The target is an Impact N-terminal domain-containing protein from Nothophytophthora sp. Chile5, possibly just one domain of it. The site combines a largely hydrophobic patch with acidic side chains and exposed backbone, and the binder is a 76-residue minibinder with two helices. Every structure and every effect on binding described here is computed, not measured.

Target sequence: MYANAQLDAAQLESETDEDAAETATFERLDAVEDFAADSQTLRPRVRTAQYVRDPEREEVLASLIFHGTTITDRKSTFQAHACPVTCVEDVRSFLALLLDDRKIERAIHNMLAYRIIGEFTVKDNDEDGEDGAGSKLSNLLELLKAENVAVVVTRWYGGIKLGPDRFKHINASARQALEDGSFLEASNLHHSRKKKNKR

Starting binder: QRRRRFSREERARRREEERERRREEEAKLAGEFMKLVLKNIQRALKKAKDKKEAEEAIKKYAKTLQKLAAILIKYQ

Co-folded model of the target and the binder:
């Protein structure tokens, strides 16, 4: 037995140690993430509900949001949105502006990550019910060395589970928005340098 | 009567001070974001293959720059 549910990991006493590379064992039982995404922690409403709107900040940020292209697979649709940010208050305003759009607000997930460089690096994520997506987006921002940017990936669920493929689409949509919105230095785009316009 | 006049002047002064504070905060934010937008434009220009792509990159941010500049002008 094991798992946090009962002791999936504890029952197989050495599983966590030698199964560190068995993150792949998550694909079926961890498809619960798709189900949990339907349940209730669908968005950062708790954070937003406690946040007092800042109209001056929102006025500045409103025209800075970049909406990426969509990716559709088995009727699920993913779209990333990126915004330059200088502090956490900018991130909160960015989220509030996005959720004013009812189509985005009604999506099953609005997964957030941000990375702010100043005297100190401030970074965090909120997976909004898509287990594991927050850390993956945070890792992507670090890998791409994205600075002073927040990204939200919106997913509309199509009724068909995607399993691990959802993470590919989350990362692909976020990367595309960051690149197309010009949030990345060219030297930080190793695998996209062969893209449209080689150098 | 005199008390009433003093109180009215105090309320008007507080409202003007608050309005000025909000304008100053908005201008500060616009200045910070102007720097980030200019950096994004610089990145897009480095990616541009030809003159047309460079023009499209600048055009993409033109409305945003105009909005930020208008805010900064109001701070004057």
């Amino acid at each position: 037995m094991y798992a946090n549910a009962q002791l999936d990991a504890a029952q197989l006493e050495s599983e966590t140690d030698e199964d560190a590379a068995e993150t792949a064992t998550f694909e079926r039982l961890d498809a619960v993430e798709d189900f949990a995404a339907d349940s209730q922690t669908l968005r950062p409403r708790v954070r937003t509900a406690q946040y007092v709107r800042d109209p001056e900040r929102e006025e500045v940020l409103a025209s800075l949001i970049f909406h990426g292209t969509t990716i559709t697979d088995r009727k699920s649709t993913f779209q990333a949105h990126a915004c330059p940010v200088t502090c956490v208050e900018d991130v909160r305003s960015f989220l509030a502006l996005l959720l004013d759009d009812r189509k985005i607000e009604r999506a099953i997930h609005n997964m957030l990550a941000y990375r702010i460089i100043g005297e100190f690096t401030v970074k965090d994520n909120d997976e909004d019910g898509e287990d594991g997506a927050g850390s993956k987006l945070s890792n992507l921002l670090e890998l791409l060395k994205a600075e002073n940017v927040a990204v939200v990936v919106t997913r509309w669920y199509g009724g068909i589970k995607l399993g691990p493929d959802r993470f590919k689409h989350i990362n692909a949509s976020a990367r595309q928005a960051l690149e197309d919105g010009s949030f990345l230095e060219a030297s930080n785009l190793h695998h996209s340098r062969k893209k449209k316009n080689k150098r | 009567q005199r008390r009433r006049r003093f109180s009215r002047e105090e309320r008007a002064r507080r409202r003007e001070e608050e309005r000025e504070r909000r304008r100053e905060e908005e201008a500060k934010l616009a200045g910070e974001f102007m720097k980030l937008v200019l950096k994004n434009i610089q990145r897009a220009l480095k990616k541009a293959k030809d003159k047309k792509e460079a023009e499209e990159a600048i055009k993409k941010y033109a409305k945003t720059l105009q909005k930020l500049a208008a805010i900064l002008i109001k701070y004057q």

The patch includes target V60, L61, L64 and P84, and the polar stretch from target E179 to E185 offers hydrogen bonds. Each step makes one or more replacements in the incumbent, the best design so far. Replacements always refer to the binder.

## Step 1: R22Y+N40K+E53Y

Binder R22 rests against target E56 and binder N40 against target S182, while binder E53 has no steady partner. Swapped into the incumbent, these changes are predicted to impair binding. The variant cannot be placed reliably on the target, so no contacts show which replacement is responsible.

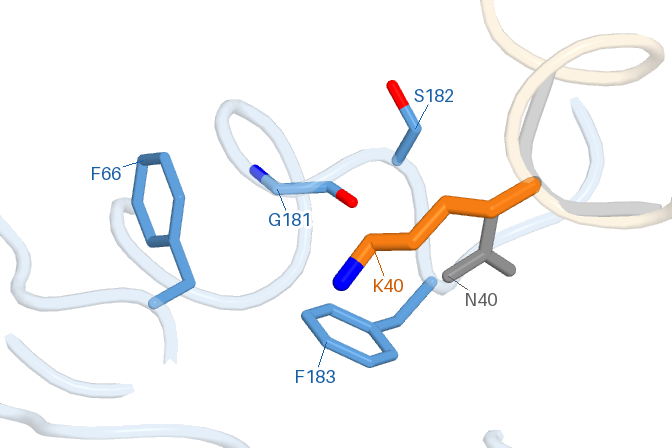
N40K laid onto the earlier pose near target F66, G181, S182 and F183, with the old side chain gray, the new one orange and target residues blue. The close-ups each come from a single predicted structure, whose polar contacts are dashed; a bond that most other predictions lack is treated as absent in the text.

## Step 2: F33M+R43N+T64L

Binder F33 lies in the hydrophobic patch. Binder R43 forms a salt bridge with target E185 and hydrogen-bonds to the target F183 backbone, and binder T64 bonds to the target S63 backbone. What this variant does to predicted binding is reduce it. No dependable pose emerges. Leucine lacks threonine's hydroxyl, but either of the other replacements could also matter.

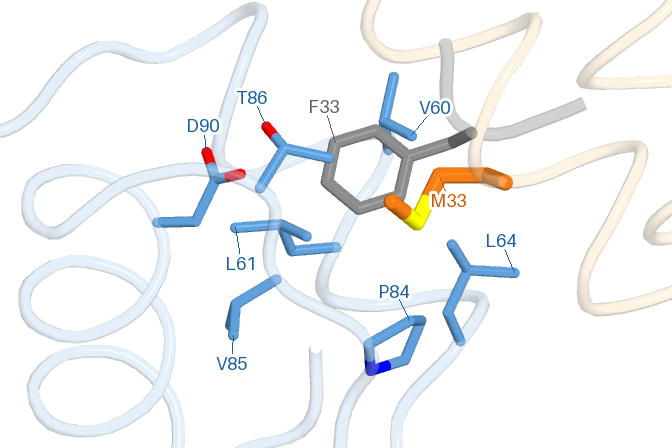
F33M with target V60, L61, L64, P84 and T86.

## Step 3: L36Y

Binder L36 sits against target P84 and N148. My read on L36Y is a probable loss in predicted affinity. The pose becomes uncertain, and here a single replacement is responsible. A bulky ring with a polar tip may fit this spot less well than leucine.

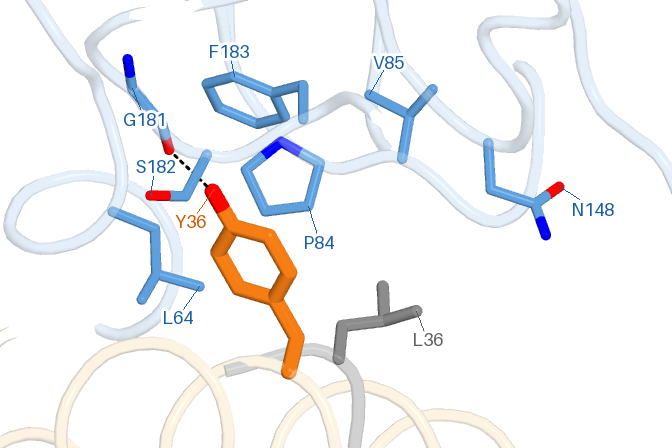
L36Y with target L64, P84, N148 and F183.

## Step 4: R43N+K46Y+E53N

Binder R43 reaches target F183, L184 and E185, whereas binder K46 and E53 have no lasting contacts. Together, the replacements weaken modelled binding. Asparagine cannot keep arginine's salt bridge, but with no trustworthy pose and other changes present, the cause stays open.

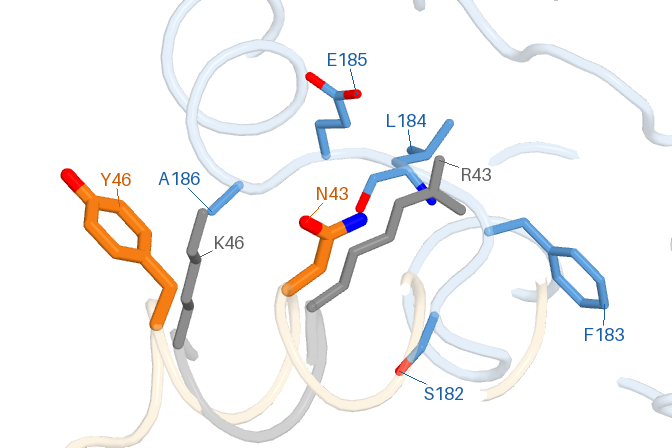
R43N and K46Y with target S182 through A186.

## Step 5: L36A+K49R

Binder L36 covers target P84 and N148, and binder K49, in the loop, grazes target N197. Relative to the incumbent, this variant is expected to bind less well. Its placement is again unresolved. Alanine plausibly leaves a gap where leucine sat, though K49R may contribute.

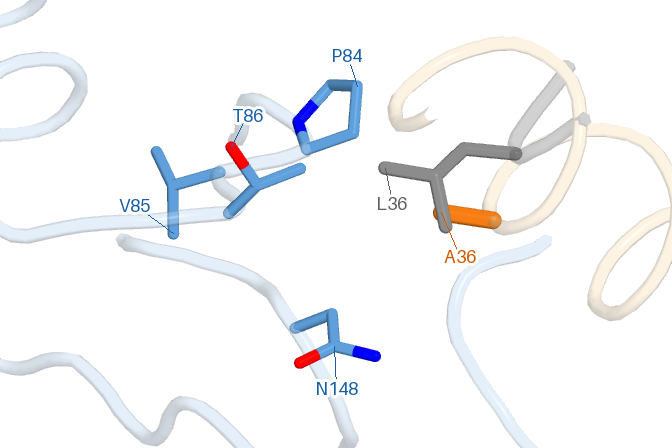
L36A with target P84, V85, T86 and N148.

## Step 6: E32H+K49R+I71Y

Binder E32 and K49 only brush target T86 and N197, respectively, while binder I71 leans on target V60. The likely result is lower predicted affinity, and there is no firm pose to inspect. Tyrosine might crowd target V60, but its effect is not isolated. The starting binder remains the incumbent.

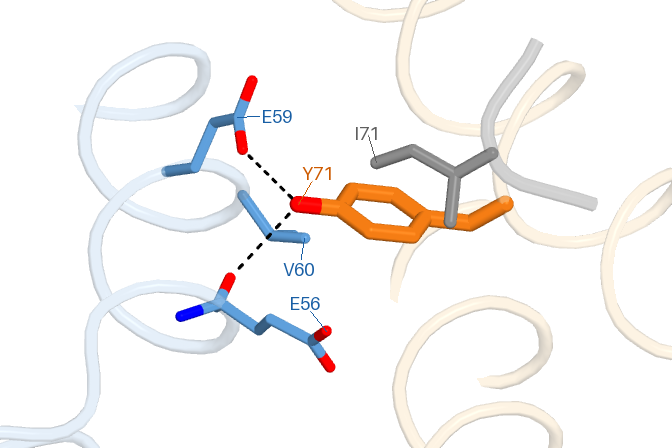
I71Y with target E56, E59 and V60.

## Step 7: R15L+N40Q

Binder R15 has no steady partner, and binder N40 touches target S182. Swapped in, this pair greatly boosts predicted binding and becomes the incumbent.

Binder Q40 hydrogen-bonds to the target G181 backbone and lies against target S182 and F183, although binder R43 loses its backbone bond to target F183. Glutamine's extra methylene probably brings the amide within reach of the backbone. Binder L15 has no steady contact here, but leucine favors helices and could help indirectly, so the credit belongs to the pair.

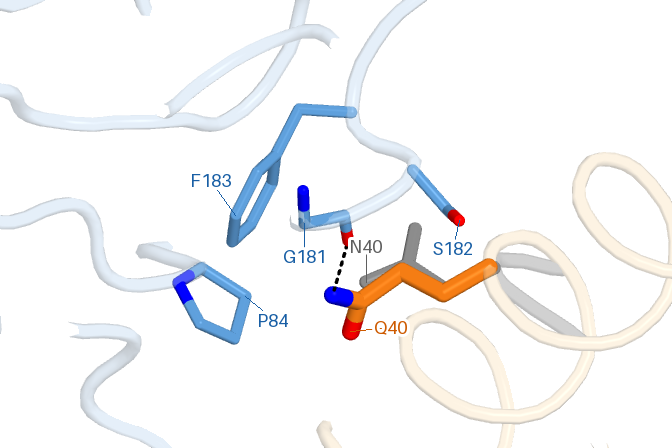
N40Q with target P84, G181, S182 and F183.

## Step 8: Q40E+L68E

Binder Q40 bonds to the target G181 backbone, and binder L68 lightly touches target V60 and L64. What this variant does to predicted binding is reduce it sharply, and the pose is no longer reliable. Glutamate has glutamine's reach but cannot donate a hydrogen bond, and L68E puts a charge beside hydrophobic residues. Either could be costly on an already acidic target.

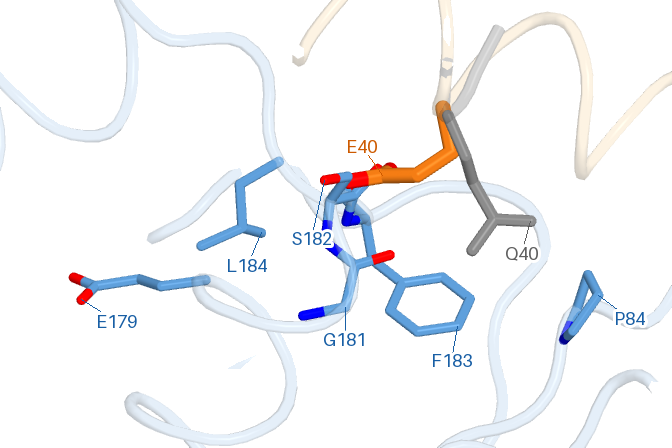
Q40E laid onto the earlier pose near target P84, G181, S182 and F183.

## Step 9: E26M

In the incumbent, binder E26 only skims target E59 and V60. My read on E26M is a probable gain in predicted affinity, and it is carried forward.

Binder M26 settles against target E56. Binder R22 trades its contact with target E56 for a salt bridge to target D54, while binder K67 loses one to target E59. Removing a negative charge near target E56 and E59 probably eases repulsion, and methionine adds a flexible nonpolar surface.

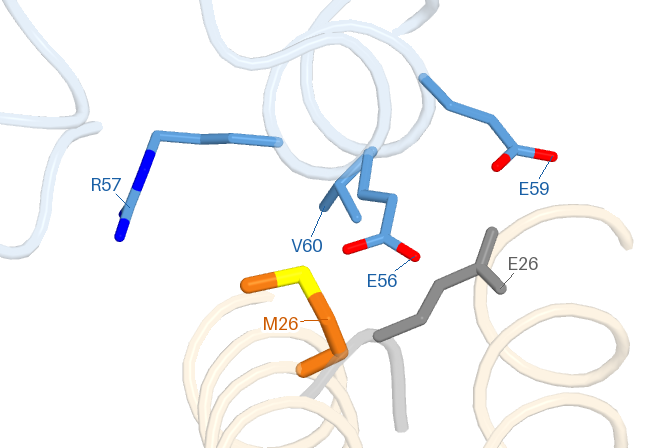
E26M with target E56, R57, E59 and V60.

## Step 10: R3W+E18M+R43N

Binder R3 and E18 have no steady contacts. Binder R43 pairs with target E185 and now bonds to the target S182 backbone. These changes strengthen modelled binding, and all three enter the incumbent.

Binder W3 lies against target E22, T23 and F26, hydrogen-bonding to T23, and binder M18 meets target F26, L29 and D30. Binder L15 now reaches target F26 too, while binder R8 and R11 form salt bridges with target D19 and E22. Binder N43 keeps the backbone bond but gives up the salt bridge.

The gain probably comes from extending the interface along this target helix, with nonpolar side chains gathered around its F26. R43N has appeared in both weaker and stronger predicted binders, so its own effect is unknown.

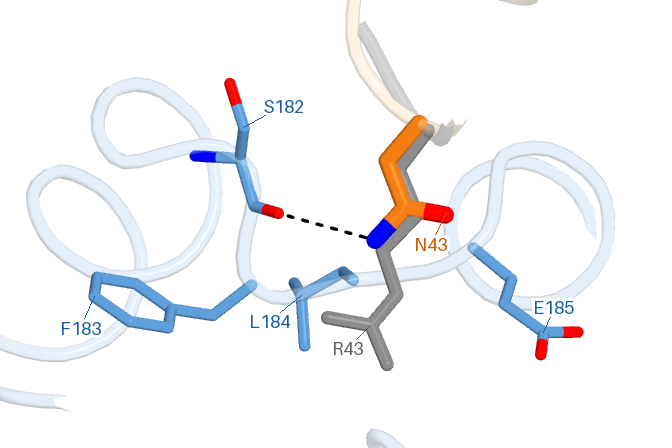
R43N with target S182, F183, L184 and E185, the old binder laid onto the new pose.

## Step 11: R11E+L36Y

Binder R11 forms a salt bridge with target E22, and binder L36 contacts target P84 and N148. Compared with the incumbent, this variant lowers predicted binding.

The pose shifts. Binder E11 has no partner, binder Y36 keeps target P84 but loses N148, and binder W3 lets go of target E22 and T23. Reversing a charge opposite a glutamate is likely unfavorable, and L36Y was already a predicted loss alone in step 3.

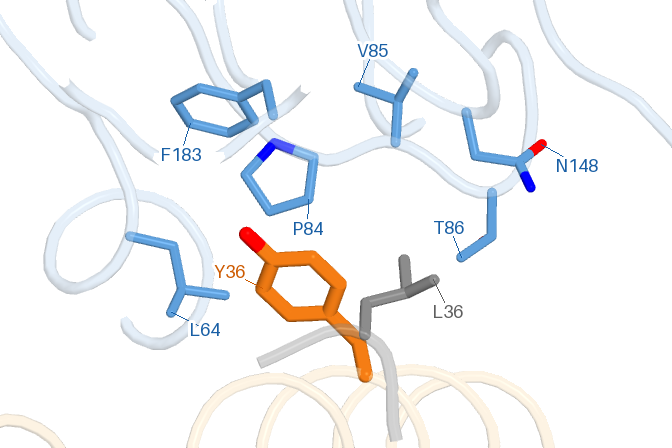
L36Y with target L64, P84, T86 and N148.

## Step 12: E16R+T64Q

Binder E16 has no steady partner, and binder T64 hydrogen-bonds to the target S63 backbone. There is probably no real difference in predicted affinity, so the incumbent stays. Binder R16 also makes no lasting contact, while binder Q64 keeps the bond and touches target L64. Either polar side chain seems able to serve at position 64.

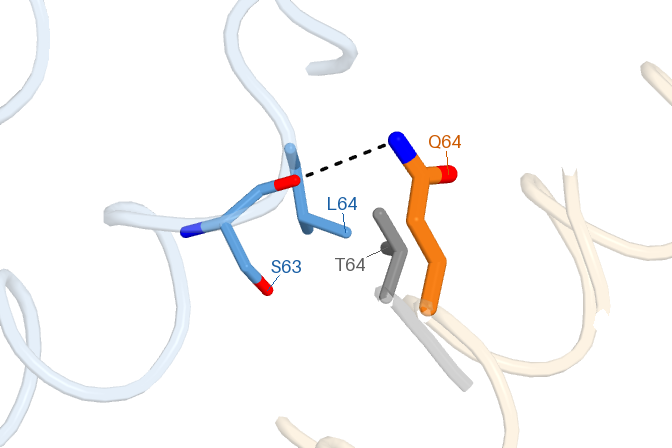
T64Q with target S63 and L64.

## Step 13: R22F+E32D+Y61L

Binder R22 now forms salt bridges with target D54 and E56, and binder E32 grazes target T86. Binder Y61 hydrogen-bonds to target S182 and the G181 backbone. Swapped in, these replacements impair computed binding.

Binder F22 touches target L29 and E56 but cannot form salt bridges, binder L61 has no steady contact, and binder D32 remains marginal. Other polar links also disappear, including that of binder K60 to the target D180 backbone. Losing polar partners for acidic groups and backbone is the likely cost, though it cannot be divided among the replacements.

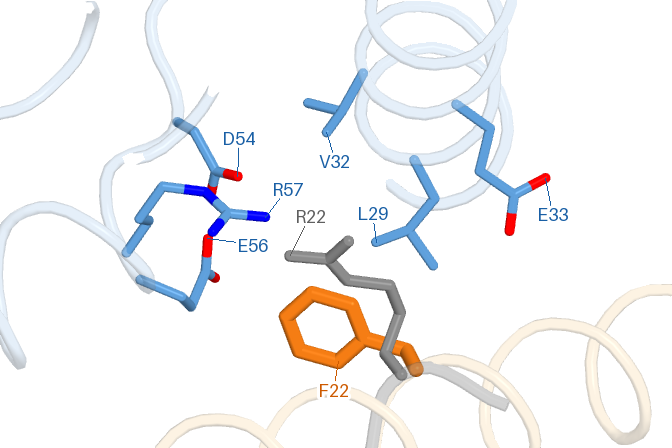
R22F with target L29, D54, E56 and R57.

## Step 14: F33I+K39Q+T64Q

Binder F33 spans the hydrophobic patch, binder K39 pairs with target E147, and binder T64 bonds to the target S63 backbone. What this variant does to predicted binding is essentially nothing, and it is set aside.

Binder I33 retains only target V60 and T86, binder Q39 loses the salt bridge, and binder Q64 keeps the backbone bond. Small gains appear elsewhere, but the contacts do not clearly explain why the losses cost so little.

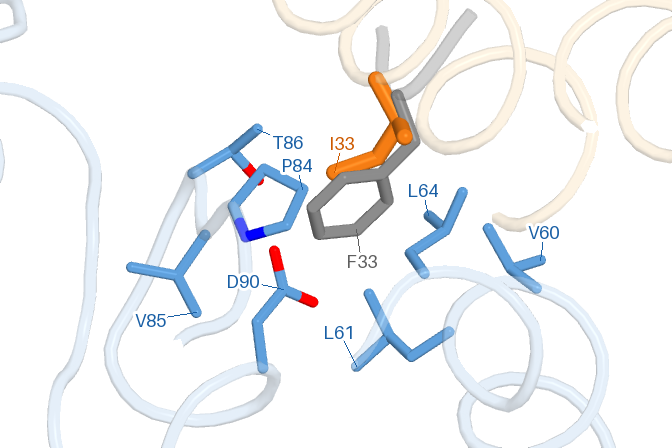
F33I with target V60, L61, L64, P84 and T86.

## Step 15: K47Y+Y75L

Binder K47 rests on target L189, and binder Y75 hydrogen-bonds to target E59. My read is that predicted affinity hardly moves, leaving the incumbent in place. Binder Y47 bonds to the target A186 backbone and touches target L189 and R193, while binder L75 loses hold of the target. The effects may cancel, or both positions may matter little.

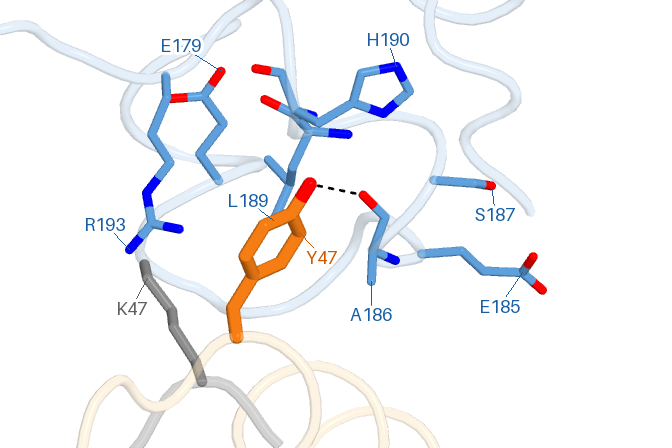
K47Y with target A186, L189 and R193.

## Step 16: F33I

Binder F33 contacts target V60, L61, L64, P84, V85, T86 and D90. On its own, F33I does not appreciably alter predicted binding, and phenylalanine is retained. Binder I33 still reaches target V60, L61, L64 and T86. A smaller, branched hydrophobic side chain apparently suffices, so a long set of contacts need not make a residue irreplaceable.

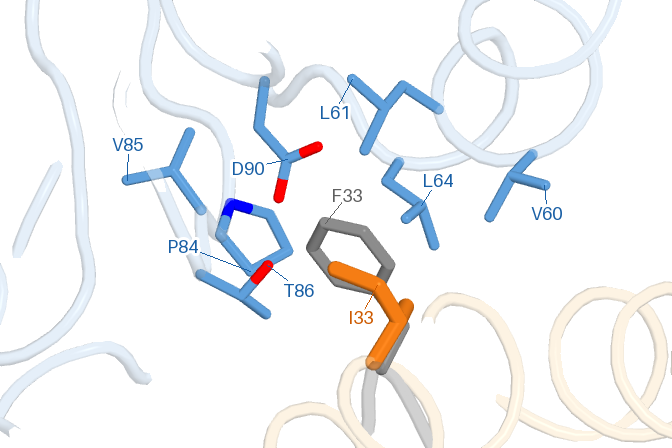
F33I with target V60, L61, L64, T86 and D90.

## The final design

The best design is the incumbent from step 10, carrying R3W+R15L+E18M+E26M+N40Q+R43N. It is predicted to bind far better than the starting binder, with a confidently modelled interface.

Final binder: QRWRRFSREERARRLEEMRERRREEMAKLAGEFMKLVLKQIQNALKKAKDKKEAEEAIKKYAKTLQKLAAILIKYQ

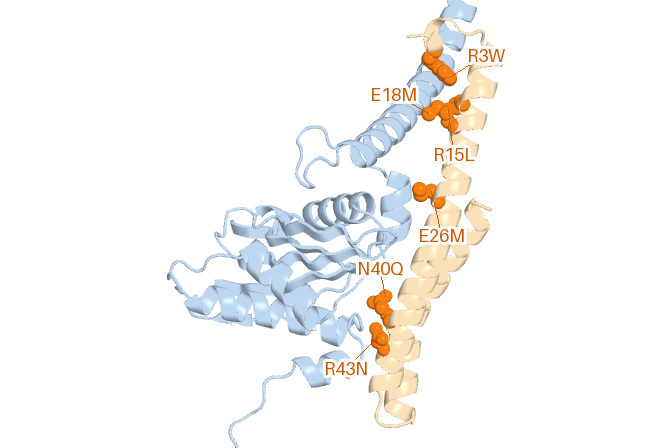
The whole final complex, with the target pale blue, the binder pale orange and side chains that differ from the start as orange spheres.

## What this target wants

The predictions favor hydrophobic side chains in the central patch: phenylalanine or isoleucine at binder position 33, and leucine at 36 against target P84 and N148. They also favor methionine over glutamate at binder 26, and an extended interface in which binder W3, L15 and M18 surround target F26.

Around these, the favored design supplies hydrogen bonds to the target backbone. Binder Q40 and Y61 reach target G181, binder N43 reaches target S182, and threonine or glutamine at binder 64 reaches target S63. Binder R8, R11 and R22 complement acidic target residues. Binder positions 16, 39, 47 and 75 appear more tolerant.

The predictions argue against tyrosine at binder 36, and probably alanine too. They also discourage acidic side chains at binder 11, 40 and 68, and nonpolar ones at 22 and 61, although those lessons rest on combined replacements.